# Editing a minibinder against ribosomal protein uL24

The target is the archaeal large ribosomal subunit protein uL24.

Target sequence: MKKTTSQQARKQRKWRANAPLHKRQKMVSAPLSEEIKKKYKRNALPVRKKDTVKIMRGNMRGHTGEVVRVDLKTLKIFVHGVTAKKADGKDKERPIDPSNVQIIELSEEDKKRREVLSRKLEAK

Starting minibinder: GEEEERRILERFIDLLNQAIEMVSDEEKRAKIRRVIELLRERGPDAYEDIAELVGGDDDVAYIVQYAMFLVMEEANQ

This is the structural model for those sequences.
């Protein structure tokens, strides 16, 4: 029994194409508030630690807080004040899907870096 | 097409090479070079390894994310 068609297609895609790139992209981005959209002329940006986000869906809808961590393996973010209690009574930060938040303020330490990085990469 | 997808990967690598010029910290530069090596060796199959490699450095992680964001934005136009 031959599975050559499936293996050949996968081999060719790996060899010649980045179609898996779109399906395998490891990007944690979130929509921007209207103010930030106008400044950066984009609808979304990758989320960074210390950005301020607003939860747009779920039982924490309306909550704002700083991003305390971005997990690129699970593609989740963690926001200050969004936690769940563990069995030992300590709070554990609850992972949040970045599609459910809106970036309302960029981190201050990173504003200069983002502006420089954006202009240099976009100019090419 | 498949040639266009190869061009997307090459564009991503090109942006990462340019980003190294903006980083003075040699450890961060080395991490970005390692990301580029992984991309050249494994293409899209490298992304889990890349996520693990850069996940401990917020600066490098963001640089990689932003470059990918720009590449995908270009590809979707």
């Amino acid at each position: 029994m031959k599975k050559t068609t499936s293996q050949q297609a996968r081999k060719q895609r790996k060899w010649r194409a980045n179609a898996p790139l779109h399906k395998r992209q490891k990007m944690v981005s979130a929509p921007l508030s209207e103010e930030i959209k106008k400044k950066y002329k984009r609808n979304a940006l990758p989320v960074r630690k210390k950005d301020t986000v607003k939860i747009m869906r779920g039982n924490m809808r309306g909550h704002t807080g700083e991003v305390v961590r971005v997990d690129l393996k699970t593609l989740k973010i963690f926001v200050h004040g969004v936690t769940a209690k563990k069995a030992d009574g300590k709070d554990k930060e609850r992972p949040i899907d970045p599609s459910n938040v809106q970036i309302i303020e960029l981190s201050e330490e990173d504003k200069k870096r983002r502006e420089v990085l954006s202009r240099k990469l976009e100019a090419k | 097409g498949e040639e266009e997808e190869r061009r997307i990967l090459e564009r991503f690598i090109d942006l990462l090479n340019q980003a190294i010029e903006m980083v003075s910290d040699e450890e961060k530069r080395a991490k970005i070079r390692r990301v580029i090596e992984l991309l050249r060796e494994r293409g899209p199959d490298a992304y889990e390894d890349i996520a693990e490699l850069v996940g401990g450095d917020d600066d490098v992680a963001y640089i990689v994310q932003y470059a990918m964001f720009l590449v995908m934005e270009e590809a979707n136009q």

All structures and binding outcomes here are computer predictions, not measurements.

## Round 1: Q18R

What happens when a glutamine in the binder's first helix becomes arginine? Q18R is predicted to be beneficial. The glutamine only grazes target K120 and K124, whereas the arginine hydrogen-bonds to the backbone of target L121 and A123. Its longer reach and extra hydrogen-bond donors probably suit the end of this target helix. The edited design becomes the baseline, which the next round builds on and is compared with.

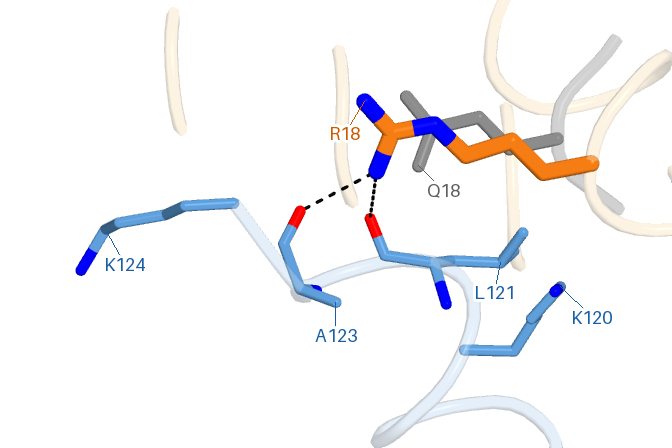
Q18R with the old side chain in gray, the new one in orange, and target K120, L121, A123 and K124 in blue. In every panel, a dashed line is a polar contact in that particular model; a bond that most other predictions lack is treated as absent in the text.

## Round 2: Y66F

Does the hydroxyl of Y66, in the binder's fourth helix, matter? Y66F is predicted to be neutral. Phenylalanine gives up hydrogen bonds to target S118 and E122 but still rests against P46, L117 and S118. This suggests that the ring contributes more than the hydroxyl. The baseline keeps Y66.

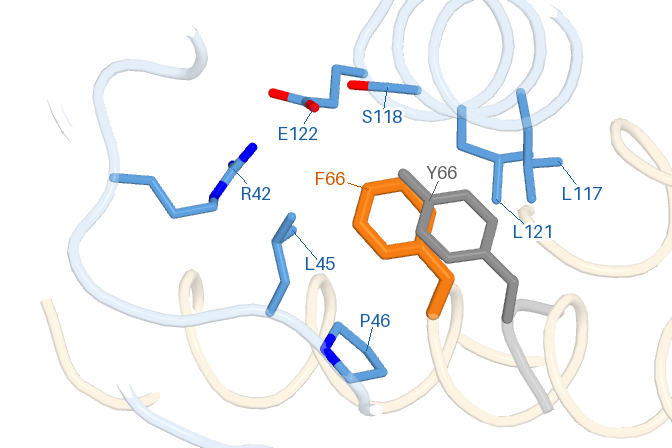
Y66F with target P46, L117, S118 and E122.

## Round 3: Y47A/A51K/D57S/A61Q

How does the binder respond to edits spread from its third helix into its fourth? With Y47A/A51K/D57S/A61Q, predicted affinity decreases. Binder Y47 lies against target K26 and hydrogen-bonds to its backbone; alanine loses both interactions and touches R24 instead. Binder K51 and Q61 add hydrogen bonds to the backbone of target R24 and V70, respectively, while position 57 stays clear of the target. Losing the tyrosine may outweigh those gains, but no single edit can be blamed. None is kept.

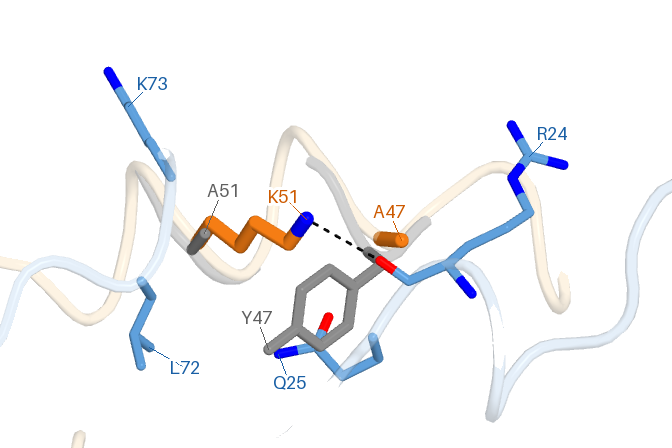
A51K and Y47A with target R24, Q25, L72 and K73, the old binder laid onto the new pose.

## Round 4: M22F/Y62H/E73K/A75I

What about a charge reversal combined with three changes in size? M22F/Y62H/E73K/A75I is computed to be strongly unfavorable. Binder H62 hydrogen-bonds to target R48 but loses the tyrosine's contacts with P46 and R114. Binder K73 pairs with target E122, yet puts a positive charge beside R42, the glutamate's former partner. Binder F22 adds contact with target L121, and I75 makes none.

The binder also moves, breaking salt bridges from its E21 to target K120 and from its D59 to target R48. Disrupted charge pairing plausibly contributes, and the baseline stands.

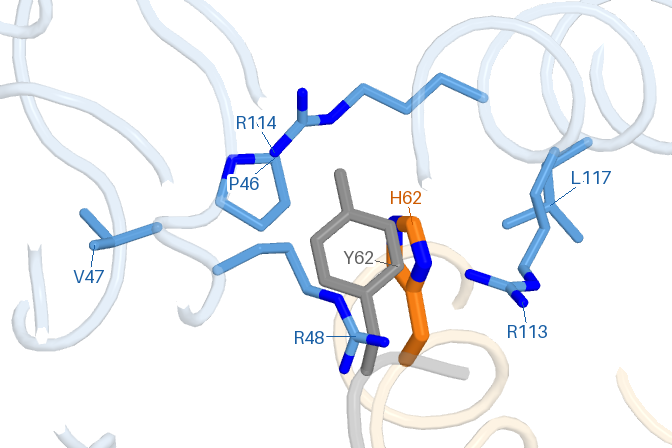
Y62H with target P46, R48, R113, R114 and L117.

## Round 5: F12Y/A61Q

What do two new polar groups do, one in the first helix and one in the fourth? The F12Y/A61Q design is predicted to bind more tightly. Binder Y12 only brushes target M27. Where alanine scarcely reaches target L72, binder Q61 lies against it and hydrogen-bonds to the backbone of V70, as in round 3. Nearby, binder Q65 trades a backbone hydrogen bond with target V28 for one with V47. The contacts point to Q61 as the likelier contributor, though it is not tested alone. Both edits join the baseline.

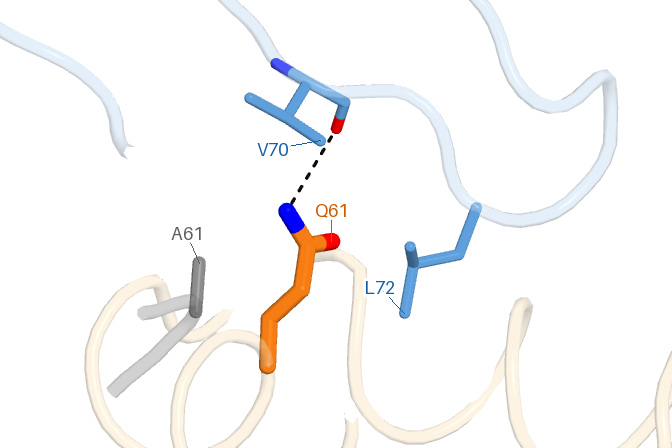
A61Q with target V70 and L72.

## Round 6: Y62F/Y66W/F69L/L70H

How interchangeable are the large side chains of the fourth helix? Y62F/Y66W/F69L/L70H is predicted to be highly deleterious. Binder F62 loses contact with target P46 and the hydrogen bond to R114. The bulkier binder W66 touches target L45 and P46 but leaves L117 and S118. Binder L69 retains only P46 from the patch its predecessor covers, while H70 keeps the leucine's partners. The binder settles differently, suggesting that shape matters here as well as hydrophobicity. The edits are dropped.

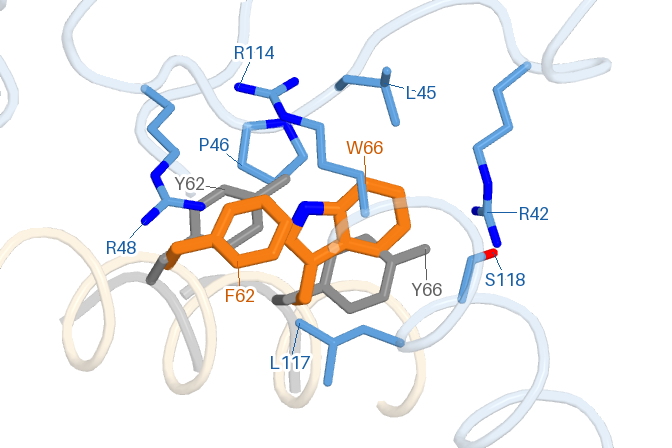
Y66W and Y62F with target L45, P46, R48, R114, L117 and S118.

## Round 7: Q61Y

How does an aromatic ring compare with an amide at position 61? Predicted affinity falls with Q61Y. Tyrosine contacts target V70 and L72, but its backbone hydrogen bond goes to V47 instead of V70. As the binder repositions, its Q65 loses the bond to target V47 and its D58 loses a salt bridge with target K49. The rigid ring seems to gain its contacts at its neighbors' expense, so Q61 stays.

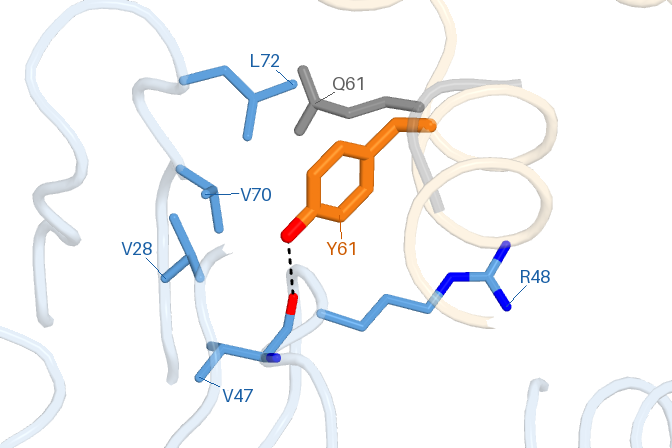
Q61Y with target V47, R48, V70 and L72.

## Round 8: E5Y/L9I/Q65M/M68L

What follows from shifting the first and fourth helices toward nonpolar side chains? E5Y/L9I/Q65M/M68L brings a large decrease in predicted affinity. Binder positions 5 and 9 both lose touch with target W15. Binder M65 cannot reproduce the glutamine's hydrogen bond to the backbone of target V47, and it also leaves P46. Binder L68 moves from target M27 to L21 and Q25 as the binding position changes. Removing a polar anchor is one possible cause among several. The baseline is unchanged.

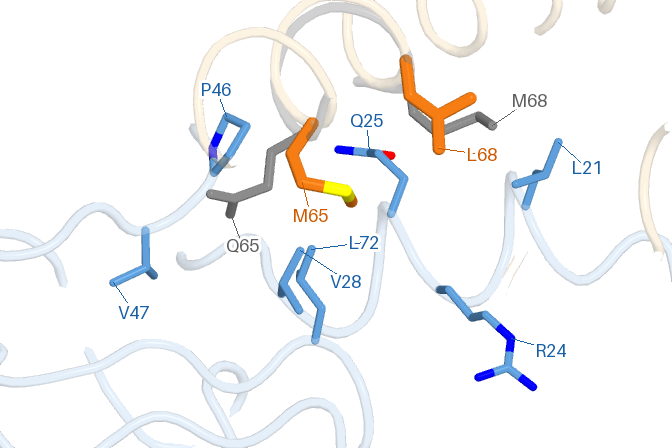
Q65M and M68L with target L21, Q25, P46, V47 and L72.

## Round 9: A51R/Y66V

What if position 51 grows while position 66 shrinks? A51R/Y66V is computed to be markedly unfavorable. Binder R51 keeps contact with target L72 but loses K73. Binder V66 still touches target P46 and L117, but no longer reaches S118 or E122. The binder shifts, and its Y62 and I63 come away from target L117. Since removing only the hydroxyl at 66 is predicted to be neutral, the missing ring is a reasonable suspect, although the arginine may share responsibility. Neither edit is retained.

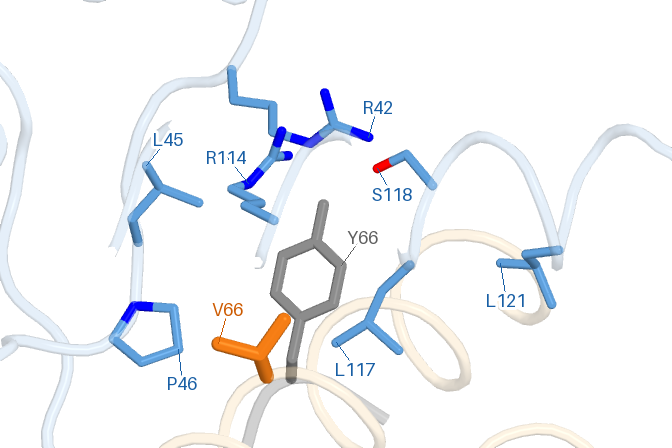
Y66V with target P46, L117, S118 and L121.

## Round 10: E5L/L15M/L70K/N76K

How does the design fare with added positive charge and two edits in the first helix? The E5L/L15M/L70K/N76K variant is predicted to bind more weakly. Binder K70 forms a salt bridge with target E122 but sits near the like-charged R42, and binder Y66 loses its hydrogen bond to E122. Binder M15 preserves contact with target L121, L5 touches target L21 instead of W15, and K76 makes no lasting contact. As in round 4, repulsion from R42 may offset the new salt bridge. The baseline holds.

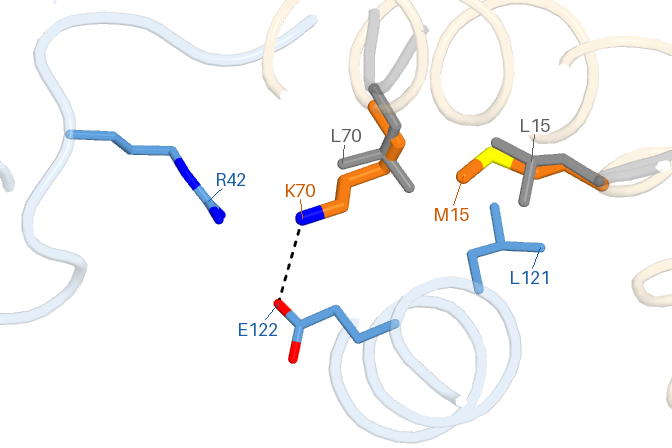
L70K and L15M with target R42, L121 and E122.

## Round 11: M22T/Y47H/Y66F/V71A

What comes of trimming four side chains at once? Predicted affinity increases with M22T/Y47H/Y66F/V71A. Binder T22 keeps the methionine's contacts with target V116, L117 and K120. Binder H47 leaves target M27 for K26 and hydrogen-bonds to the backbone of L72. Binder F66 gives up the hydroxyl's bonds but adds target L45 and L121 to its nonpolar surroundings, while A71 stays off the interface.

The binder reseats itself, with its D58 gaining a backbone hydrogen bond to target R48. Because Y66F alone is predicted to be neutral on an earlier baseline, the gain probably depends on the other edits or on the combination. All four are carried forward.

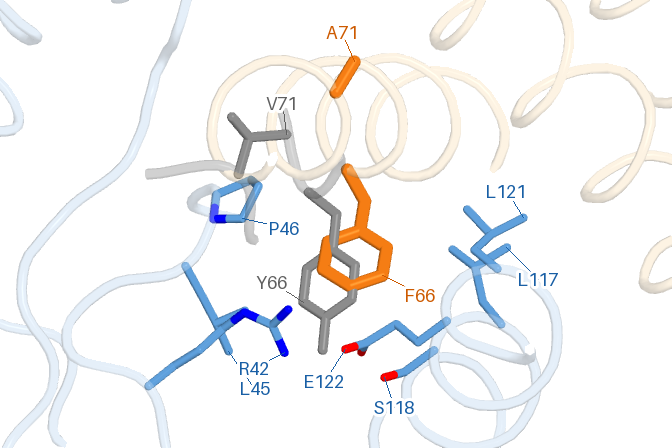
Y66F and V71A with target L45, P46, L117, S118 and L121.

## Round 12: Y62D

What does an acid do in place of the tyrosine at 62? Y62D is predicted to be severely deleterious. The tyrosine lies against target P46, R48, R114 and L117, whereas aspartate makes only a backbone hydrogen bond with R48. The binder shifts, and its E52 loses a salt bridge with target K73. Despite the surrounding arginines, this site appears to need a broad surface against their long side chains more than a negative charge. Y62 remains.

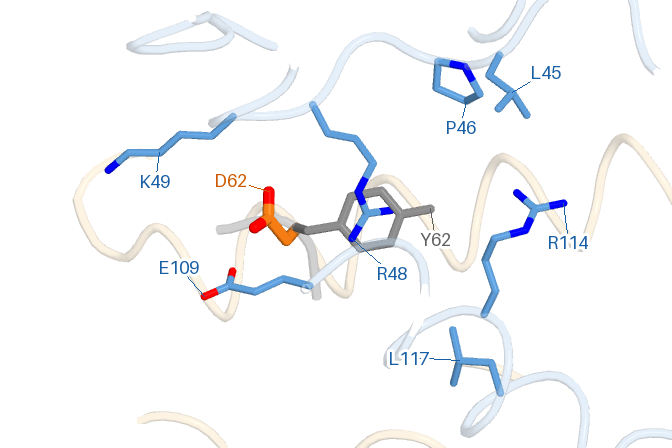
Y62D with target P46, R48, R114 and L117.

## Round 13: A75D

Does a charge near the binder's C terminus make a difference? Predicted affinity drops sharply with A75D. Neither alanine nor aspartate holds a contact with the target, and the only contact gained is between binder M72 and target Q25. The contacts do not explain this result. Aspartate is a poor helix former and might unsettle the end of the fourth helix, but that is conjecture. The baseline keeps A75.

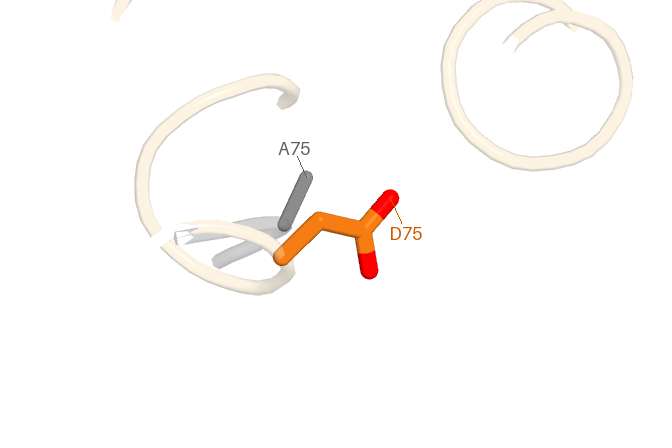
A75D, with the old binder laid onto the new pose and no target residue close enough to draw.

## Round 14: I8R/Q65E/A67F/F69L

What happens when three edits in the fourth helix accompany one in the first? I8R/Q65E/A67F/F69L is computed to be very unfavorable. The variant cannot be placed reliably on the target, so only the old contacts offer clues. Binder Q65 hydrogen-bonds to the backbone of target K26 and V28, and glutamate lacks its amide donor. Binder F69 covers target M27, R42, A44 and P46, a wide patch for leucine to fill. Binder A67 just grazes target L121, and I8 is off the interface. The set is discarded.

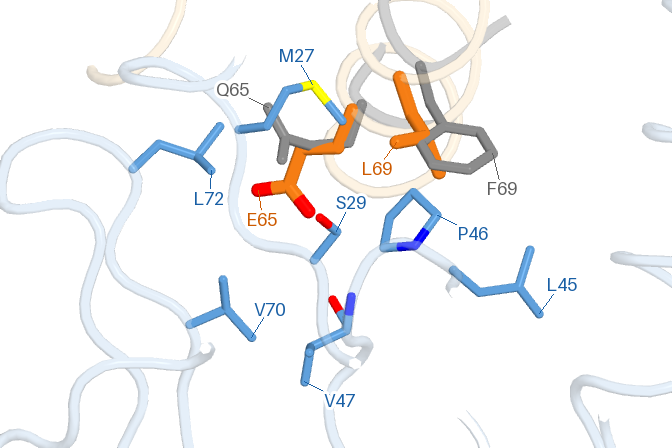
F69L and Q65E with target M27, P46, V47 and L72, the variant laid onto the earlier design's pose.

## Round 15: R11Q/E21W

How does the first helix respond to replacing two charged residues? The R11Q/E21W design is predicted to bind far more weakly. Binder Q11 makes fuller contact with target L121 than arginine does. However, binder W21 finds no stable partner, whereas the glutamate forms a salt bridge with target K120. The binder moves, separating its T22 from K120 and its Y62 from target L117. The lost charge pair may help hold the first helix in place. Neither edit is adopted.

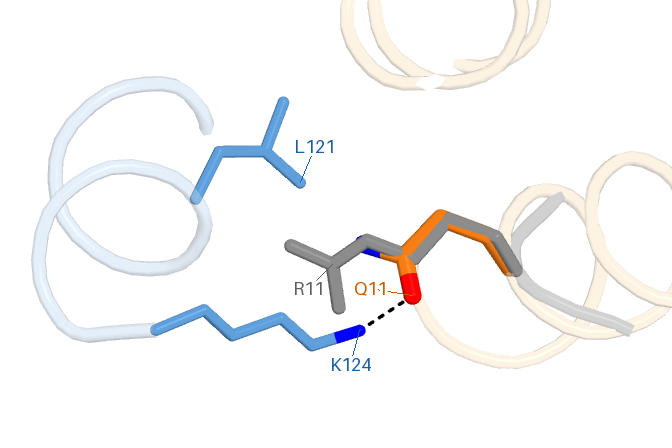
R11Q with target L121 and K124, the old binder laid onto the new pose.

## Round 16: A51L/E52L/Y62G/M72R

What do two leucines in the third helix do alongside glycine and arginine in the fourth? A51L/E52L/Y62G/M72R greatly lowers predicted affinity. Binder L51 and L52 both lose target K73, including the glutamate's salt bridge. Binder G62 has only slight contact with target R48. Binder R72 gains a hydrogen bond to the backbone of target H22, but the displaced binder loses its L15 contact with target L121. Given round 12, removing the ring at 62 probably contributes. The baseline is retained.

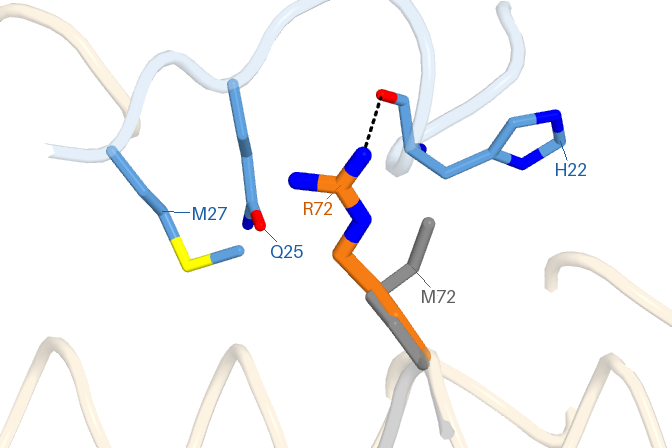
M72R with target H22, Q25 and M27, the old binder laid onto the new pose.

## Round 17: L15F/E52D/A67D/E74N

What is the effect of a larger residue at 15 together with three short polar ones elsewhere? L15F/E52D/A67D/E74N is predicted to be strongly deleterious. No dependable arrangement of the complex emerges. In the baseline, binder L15 and, marginally, A67 touch target L121, binder E52 pairs with target K73, and E74 has no target partner. Extra bulk or charge beside L121 could interfere, as could a shorter acid at 52, but these possibilities cannot be separated. The edits are set aside.

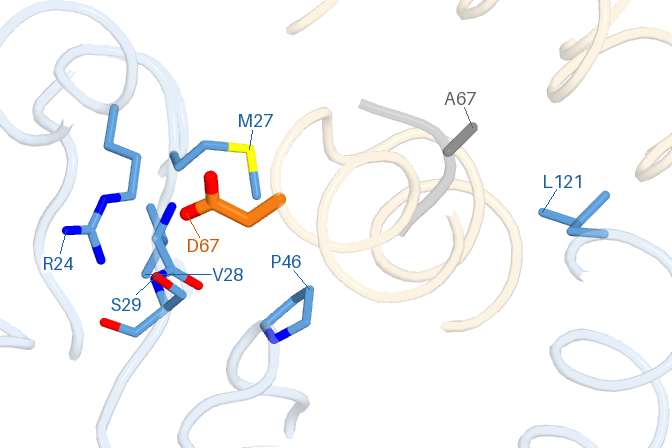
A67D with target M27, P46 and L121, the variant laid onto the earlier design's pose.

## Round 18: F69I

How does a branched aliphatic side chain compare with the ring at 69? Predicted affinity decreases with F69I. Isoleucine keeps target M27 and P46 but does not reach R42 or A44. The binder shifts, losing the salt bridge from its D58 to target K49 and the hydrogen bond from its Q61 to target V70. The ring's span seems to matter, consistent with both variants containing F69L. F69 stays.

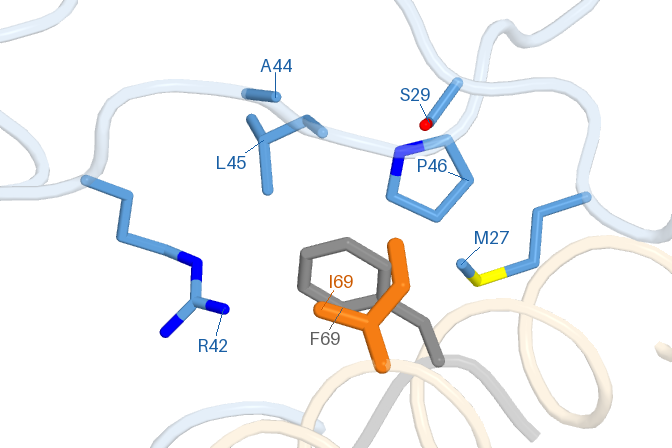
F69I with target M27, R42, A44 and P46.

## What this target wants from a binder

The best design comes from round 11 and carries F12Y/Q18R/M22T/Y47H/A61Q/Y66F/V71A. It is predicted to bind much more tightly than the starting design, with a confidently modelled interface.

Final sequence: GEEEERRILERYIDLLNRAIETVSDEEKRAKIRRVIELLRERGPDAHEDIAELVGGDDDVQYIVQFAMFLAMEEANQ

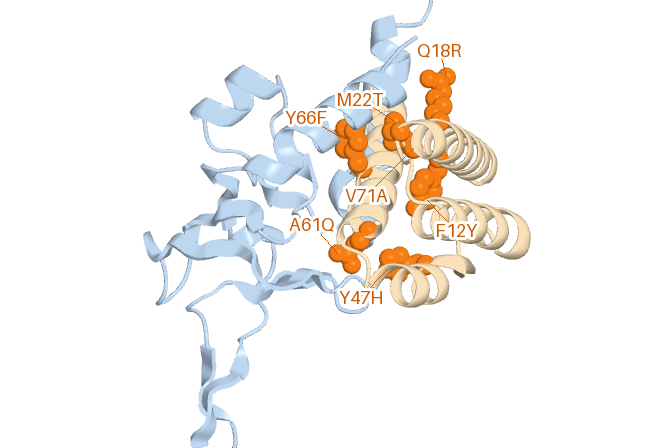
The final complex, with the target in pale blue, the binder in pale orange, and side chains that differ from the start as orange spheres.

The predictions favor an aromatic core on the binder's fourth helix, gathered around target P46: tyrosine at 62, phenylalanine or tyrosine at 66, and phenylalanine at 69. Single edits support the need for Y62 and F69 and show that the hydroxyl at 66 is dispensable. Beside this core, they favor glutamines at 61 and 65 that hydrogen-bond to the target backbone, although the evidence for 65 comes only from combined edits.

On the first helix, arginine is favored over glutamine at 18. Binder L15 and L70 supply nonpolar contact with target L121, while T22 and H47 belong to a favorable combination without individual credit. Around the edge, the best design pairs acids with the target's basic residues: binder E21 with K120, E52 with K73, D58 with K49, D59 with R48 and R113, and E73 with R42.

The predictions argue against shrinking the core rings, putting tyrosine at 61, or placing aspartate at 75, even though that position lies off the interface. More tentatively, they discourage tryptophan at 66, removing the edge salt bridges, and placing lysine near target R42.